Target, a UPF0033 domain-containing protein from the Terrabacteria group (possibly a single domain of it): MTTVDAKGYSCPEPVIMLRKAMMAKDNEYTVLVDNTASRENVTRYAEHQGYTVSVSEADGVYTLICRK

Starting nanobody, numbered sequentially along the chain: QVQLQESGGGLVAAGGSLRLSCAASGNISSIEATGWYRQAPGKERELVASIFRSGFLMYADSVKGRFTISRDNAKNTVYLAMASLKPEDTAVYYCAAGSPFFFLYDSDDRDSFAYWGQGTQVTVSS

Modelled complex:
């Protein structure tokens, strides 16, 4: 399990960070983002790569769990 | 709908410099990223540099350290400053502007789009 902490970043950086982590080809990634644009962009990228994404939110931080 | 107008191309000796401009007009609020592509005769079009709304920059490895992309928001214009030009930089340079996905990965995505300029020729003589 790899956690990608992308809080404080905006497009395109959260997607680039997840793309780099996915080079390890794990079956699960957790991504933290703090804005809705990053949530949407990371979700779309992860789904494009074949992952299913579960999203939870607390205090303005979105936790995206990406699983194959 | 967005119109993009490139300018600044031309003939330059190797080692020289040029600055390309891409002026955007129309419904530009939908533009989240702008970039430059180039296509040399007989080659596939390649991404050279891009700038995102956040200010994040990307460059192809072949131009890092020689090319600089920048933006003037007051003029809705993106620039490509090209220095230390080499004959292999000879190509038609195209401005593209659109969704960030177009510049990051699959252009077939339903939210992936770009508007294109008509191109400007850059020729670097040896």
């Amino acid at each position: 399990m790899t956690t990608v902490d992308a809080k404080g970043y905006s497009c395109p950086e959260p997607v680039i960070m997840l793309r780099k982590a996915m080079m390890a080809k794990d079956n699960e990634y957790t991504v933290l983002v703090d804005n809705t644009a990053s949530r949407e962009n990371v979700t779309r990228y992860a789904e494009h790569q074949g992952y299913t994404v579960s999203v939870s939110e607390a205090d303005g931080v979105y936790t995206l769990i990406c699983r194959k | 709908q967005v119109q993009l107008q490139e300018s600044g191309g031309g003939l330059v000796a190797a080692g020289g410099s040029l600055r390309l401009s891409c002026a955007a007009s129309g419904n530009i609020s939908s533009i989240e990223a702008t970039g430059w592509y180039r296509q040399a005769p007989g080659k596939e079009r390649e991404l050279v540099a891009s700038i995102f709304r956040s200010g994040f920059l990307m460059y192809a490895d072949s131009v890092k350290g020689r090319f600089t992309i920048s933006r003037d928001n007051a003029k809705n214009t993106v620039y490509l400053a090209m220095a230390s030009l080499k004959p292999e930089d000879t190509a038609v340079y195209y401005c593209a502007a659109g969704s960030p996905f177009f510049f990051l990965y699959d252009s077939d995505d339903r939210d992936s789009f770009a508007y294109w300029g008509q191109g400007t020729q850059v020729t670097v003589s040896s």

The site took in the target's loop residues S10 and C11 and its helical residues P12, E13, V15, I16, R19, N41, R44, Y45 and H48. All structures and binding changes described here came from a computational model, and none was measured.

In the starting nanobody's CDR2, F52 rested on the target's P12, S54 hydrogen-bonded to the backbone of C11, and F56 covered P12, E13 and I16. In CDR3, P100 met the target's C11, F101 lay against N41 and R44, and Y105 against Y45 and H48. The binder's L104 touched P12, V15 and I16, and its backbone hydrogen-bonded to R19. The binder's D109 and D111 formed salt bridges with the target's R44.

Round 1 introduced F101L and S112V into CDR3, and the pair was predicted to be harmless, ranking about level with the start. F101 had packed against the target's N41 and R44, while S112 had no lasting contact. The variant could not be placed reliably, so what the new side chains touched was unknown. The starting design was kept.

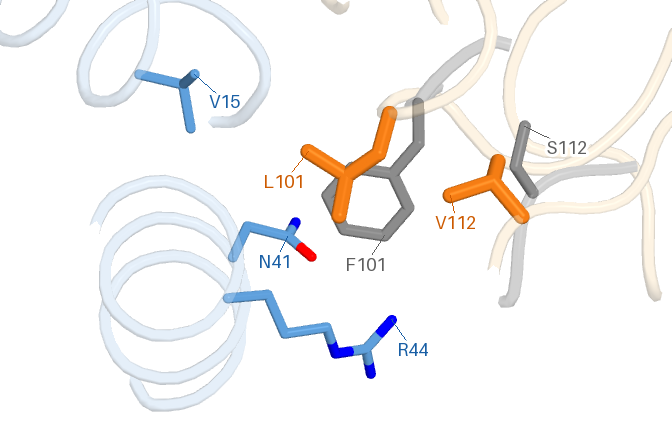
F101L and S112V near the target's V15, N41 and R44, with old side chains gray, new ones orange and target residues blue. In every panel, a dashed line is a polar contact in that particular model; the description keeps to bonds found in a majority of the models.

Round 2 combined F56Y in CDR2 with Y105L in CDR3, and predicted binding was stronger. Y56 covered the target's P12, E13 and I16 as phenylalanine had, and L105 kept the contacts with Y45 and H48. Tyrosine preserves the flat ring while adding a hydroxyl, and leucine offers a smaller nonpolar surface, but the unchanged partners did not reveal which mattered. This became the best design so far.

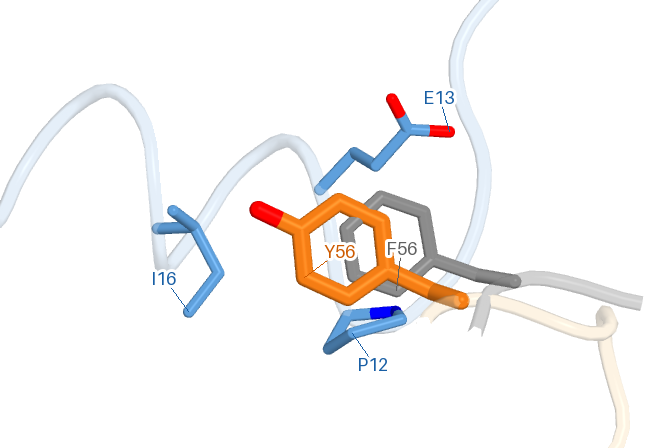
F56Y beside the target's P12, E13 and I16.

With S54L and F101Y, round 3 ranked far lower. The binder's S54 had hydrogen-bonded to the backbone of the target's C11, and F101 had leaned on N41 and R44. No dependable pose emerged. Leucine has no side-chain group to make such a bond, a plausible cost, though the hydroxyl added at 101 could also have interfered. Both mutations were dropped.

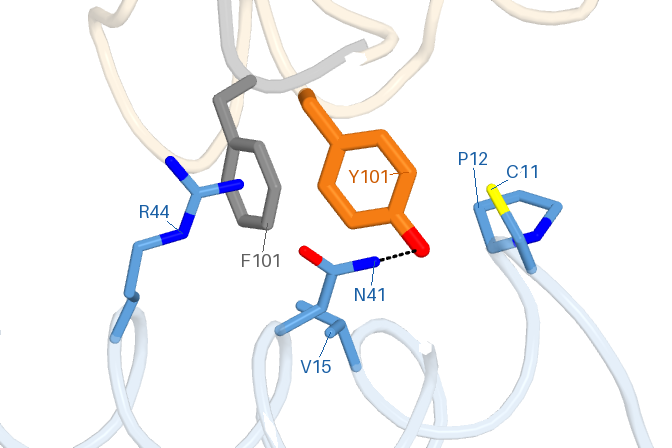
F101Y among the target's C11, P12, V15, N41 and R44.

F52G and S107A, in round 4, were predicted to weaken binding greatly and were discarded. Glycine removed the CDR2 ring that had sat on the target's P12, whereas S107 in CDR3 had no regular partner. Aromatic rings pack well against proline, which made position 52 the likelier cause, but the variant's placement was too uncertain to confirm it.

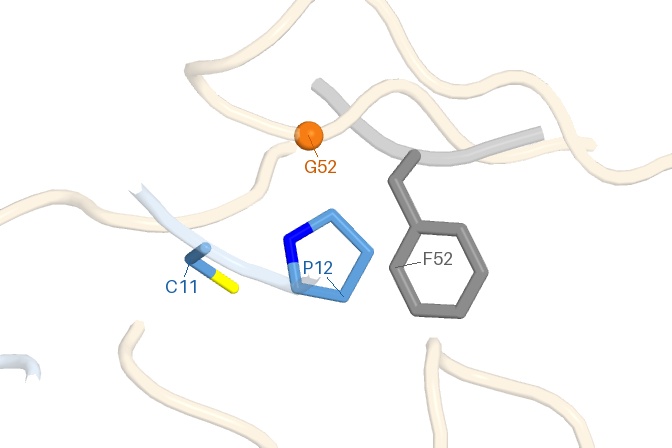
F52G next to the target's C11 and P12.

Round 5 paired P100I with F101L and was superior by the score. Where the binder's proline had touched only the target's C11, isoleucine reached both C11 and P12. L101 stayed on R44 but gave up N41. A branched hydrocarbon at 100 may have covered the nonpolar cysteine and proline more fully, though the mutations were not separated. Both joined Y56 and L105 in the best design so far.

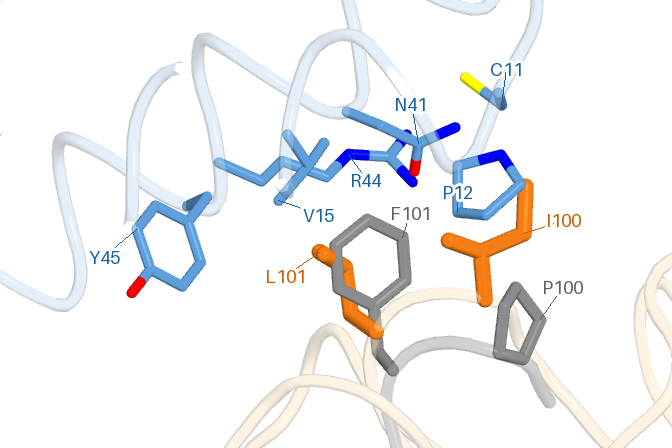
P100I and F101L with the target's C11, P12, V15, N41, R44 and Y45.

In round 6, F52Y, Y56N and I100R together were predicted to be very harmful. All three original binder residues had touched the target's P12, with Y56 also on E13 and I16, and I100 on C11. The model found no convincing arrangement for the variant. Losing the ring at 56 and bringing a charge to 100 may each have spoiled this nonpolar packing. None was retained.

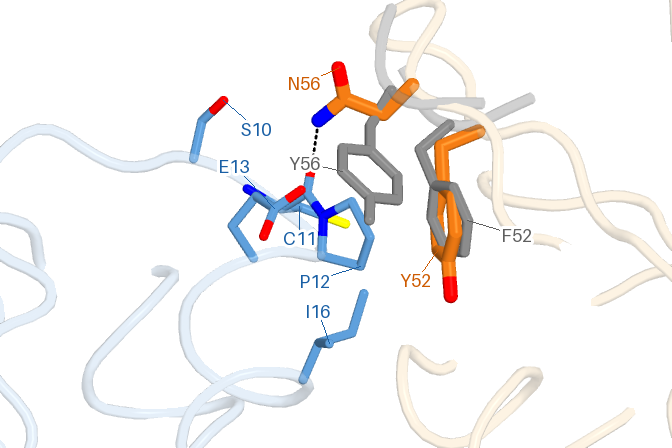
Y56N and F52Y near the target's S10, C11, P12, E13 and I16.

Round 7 made E32D in CDR1 along with I100L and D109E in CDR3, and predicted binding was much weaker. Position 32 had no steady contact before or after. L100 kept the target's C11 and P12 and added N41. The binder's D109 by then lay against H48, as did the glutamate replacing it. These contacts did not account for the decline, and the set was rejected.

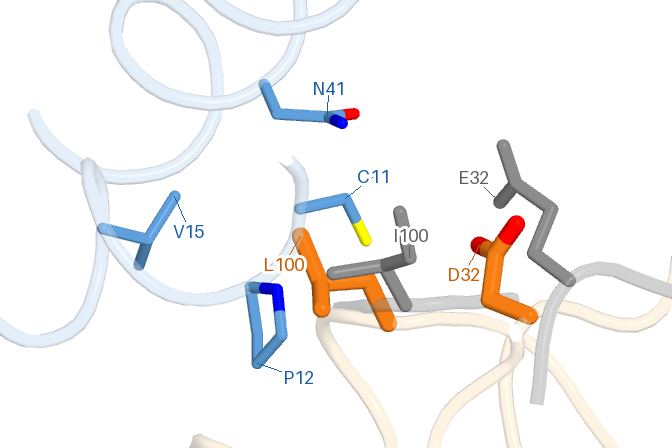
I100L and E32D with the target's C11, P12, V15 and N41.

E32Y, F52V and M58Y left round 8 far inferior by the score. The binder's E32 had made no consistent contact, M58 in CDR2 had only grazed the target's I16 and R19, and F52 had rested on P12. Valine may have been too short to replace the ring, or the new tyrosines too bulky. Without a trustworthy pose the cause stayed open, and nothing was carried forward.

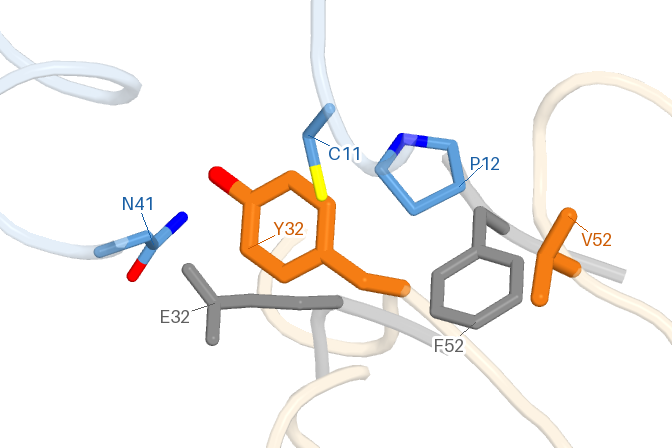
F52V and E32Y near the target's C11, P12 and N41.

Round 9 tried F52W, Y56N and L101A, which ranked much lower and were set aside. The mutations enlarged the binder's ring on the target's P12, removed the ring spanning P12, E13 and I16, and trimmed the side chain against R44. The resulting complex was poorly defined. Y56N had now appeared in two large losses, suggesting that a small amide was a poor substitute there, although it was never tested alone.

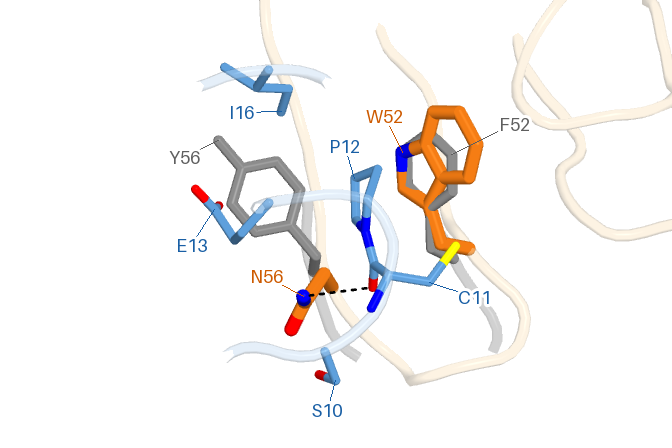
Y56N and F52W by the target's S10, C11, P12, E13 and I16.

For round 10 the mutations were S54F, I100Q and L105M, and predicted binding fell sharply. Phenylalanine could not reproduce the binder's hydrogen bond to the backbone of the target's C11, and glutamine brought a polar tip to the position packing on C11 and P12. Methionine was a milder change at the contact with Y45 and H48. No reliable pose was available to test these explanations, and all three were dropped.

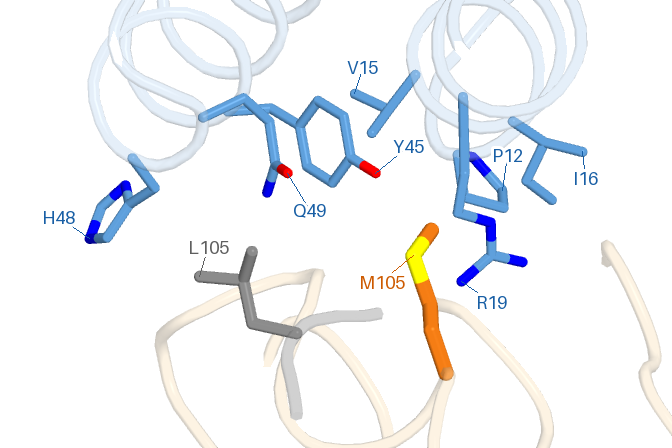
L105M, laid onto the earlier design's pose, with the target's P12, V15, I16, R19, Y45, H48 and Q49.

Round 11, with S54Y, Y56V and I100Q, was predicted to be strongly harmful. The binder's small hydrogen-bonding residue at the target's C11 became bulky, its ring over P12, E13 and I16 shrank, and its isoleucine on C11 and P12 turned polar. The new contacts could not be established. As in rounds 3 and 10, a large side chain at 54 accompanied the loss, perhaps for lack of room beside the target's loop. The best design so far stood.

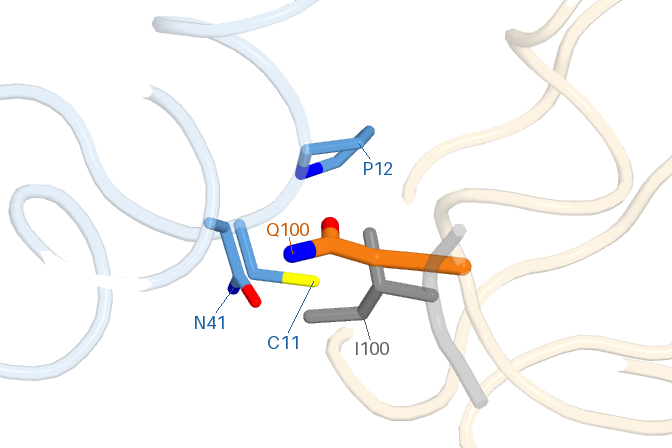
I100Q beside the target's C11, P12 and N41.

F52W and L104Y made up round 12, which ranked far below the best design so far. F52 had sat on the target's P12, while L104 had packed against V15 and I16 with its backbone bonded to R19. Larger rings may have crowded these surfaces and displaced that bond, though the model could not settle on a placement. Neither was kept.

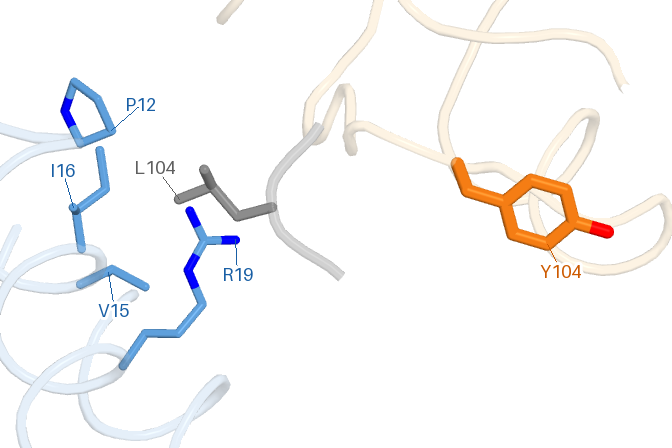
L104Y, laid onto the earlier design's pose, with the target's P12, V15, I16 and R19.

Round 13 brought T34M in CDR1 with D108P and D109P in CDR3, and the combination was predicted to strengthen binding. Position 34 stayed out of steady contact. P108 brushed the target's H48, where aspartate had had no partner, and P109 kept the packing on H48. Elsewhere the binder's I100 gained N41, L101 gained V15 and L104 regained P12, while L105 lost H48. Prolines restrict the backbone and may have held CDR3 in a better-fitting shape, but the removed charges or M34 could also have contributed. All three entered the best design so far.

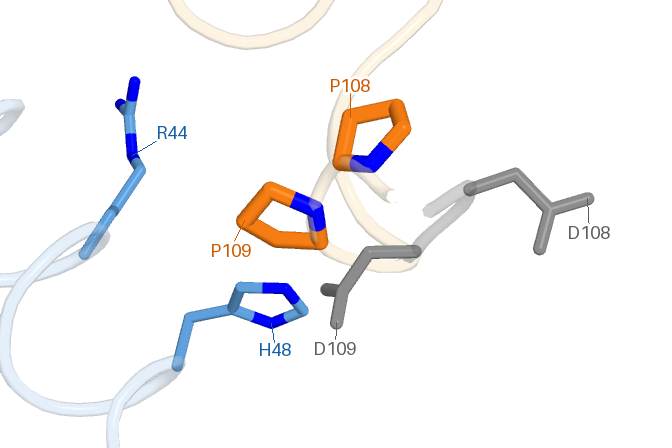
D108P and D109P near the target's R44 and H48.

Predicted binding was far weaker after Y56P and I100D in round 14. Y56 had covered the target's P12, E13 and I16, and I100 had met C11, P12 and N41. Proline removed the broad ring and may have bent CDR2, while aspartate put a charge at a largely nonpolar contact. The variant had no credible pose and was abandoned.

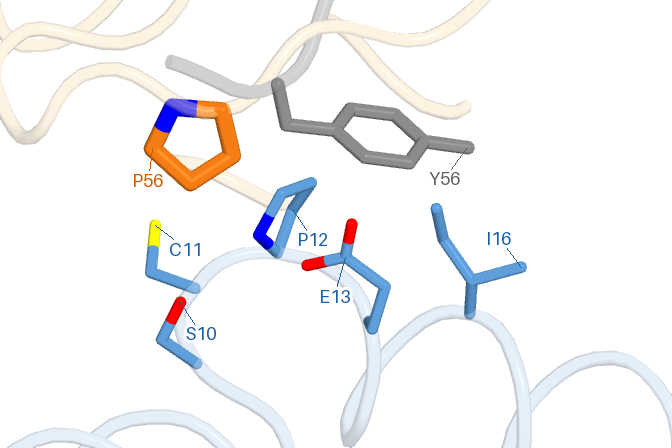
Y56P with the target's S10, C11, P12, E13 and I16.

Round 15 tested F52V and I100A and proved greatly inferior by the score. Both mutations shortened binder side chains that had touched the target's P12, and I100 had also reached C11 and N41. Lost packing was a reasonable inference, though the binder's position was unresolved. F52 and I100 stayed.

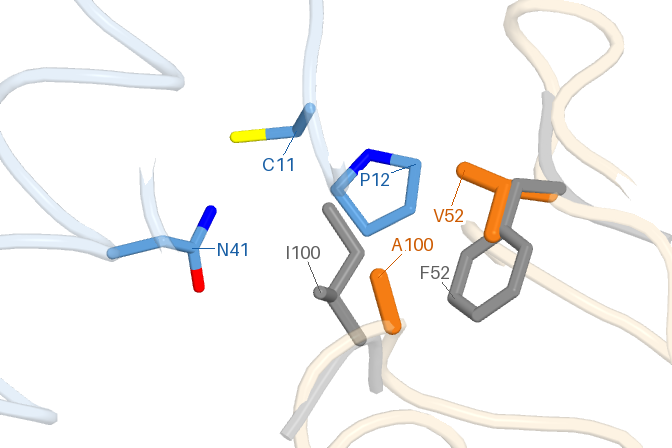
I100A and F52V, laid onto the earlier design's pose, with the target's C11, P12 and N41.

In round 16, S54N and S107D left predicted binding essentially unchanged. N54 preserved the hydrogen bond to the backbone of the target's C11 and added bonds to the backbone and side chain of S10. The binder's S107 had by now formed a backbone hydrogen bond to H48, which D107 retained. A small polar residue thus seemed acceptable at 54, its extra bonds perhaps only replacing bonds to water. The pair was not adopted.

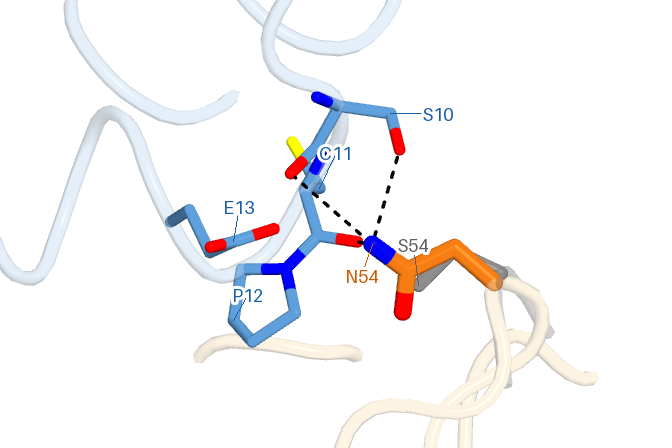
S54N beside the target's S10, C11, P12 and E13.

F52Y, L104I and L105H were predicted to be very harmful in round 17. F52 had rested on the target's P12 and L105 on Y45, while L104 had covered P12, V15 and I16 and bonded through its backbone to R19. Isoleucine branches closer to the backbone than leucine, and the other two mutations added polarity, so any of them might have disturbed the fit. The pose was uncertain, and none was taken up.

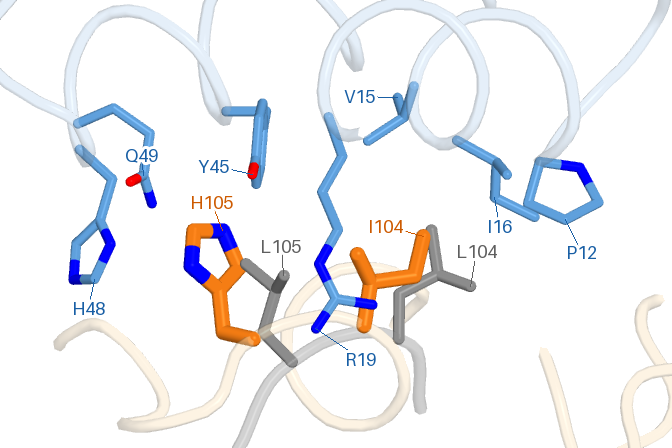
L104I and L105H with the target's P12, V15, I16, R19, Y45, H48 and Q49.

Round 18 combined I28L in CDR1 with I100L and S107E in CDR3, and it ranked higher. Position 28 remained without a steady partner. L100 packed on the target's C11, P12 and N41 as isoleucine had, and E107 kept the backbone bond to H48. The binder's unmutated E32 gained a hydrogen bond to N41, a possible source of the improvement. I100L had also been part of the large loss in round 7, so its effect apparently depended on, or was outweighed by, the surrounding changes. All three were kept.

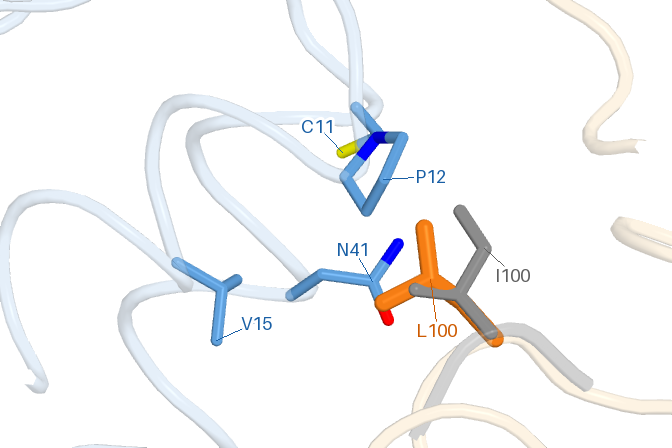
I100L among the target's C11, P12, V15 and N41.

That design was the best overall, carrying I28L, T34M, F56Y, P100L, F101L, Y105L, S107E, D108P and D109P. It ranked far above the start, with moderate confidence in its predicted interface.

Final nanobody: QVQLQESGGGLVAAGGSLRLSCAASGNLSSIEAMGWYRQAPGKERELVASIFRSGYLMYADSVKGRFTISRDNAKNTVYLAMASLKPEDTAVYYCAAGSLLFFLLDEPPRDSFAYWGQGTQVTVSS

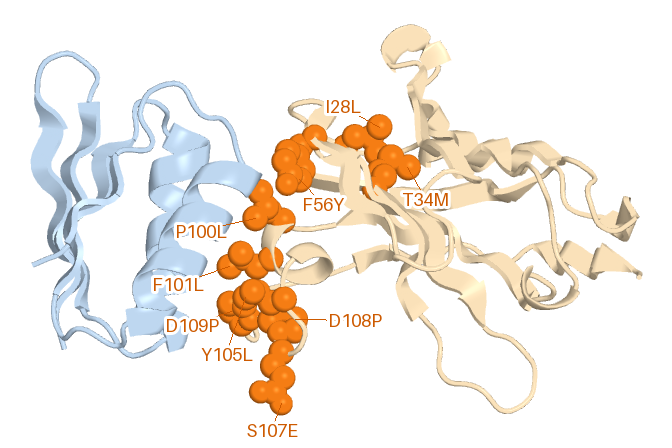
The final complex, with the target pale blue, the binder pale orange and side chains that differ from the start as orange spheres.

For this target, the predictions favored nonpolar packing around its C11, P12, V15 and I16. On the binder, that meant phenylalanine at 52, an aromatic ring at 56, leucine or isoleucine at 100, and leucine at 104 with its backbone bonded to the target's R19. Leucines also suited binder position 101, against V15, R44 and Y45, and position 105, against Y45.

Hydrogen bonds completed the modelled interface: from a small polar residue at binder position 54 to the target's C11 backbone, from the binder's E32 to N41, and from its backbone at 107 to H48. Prolines at 108 and 109 were accommodated near H48, and the starting salt bridges to R44 were absent from the final design.

The predictions argued against replacing the binder's F52 or L104, putting bulk at 54, removing the ring at 56, or using alanine or a polar or charged residue at 100. Because every round changed several residues, these preferences remained inferences from combinations.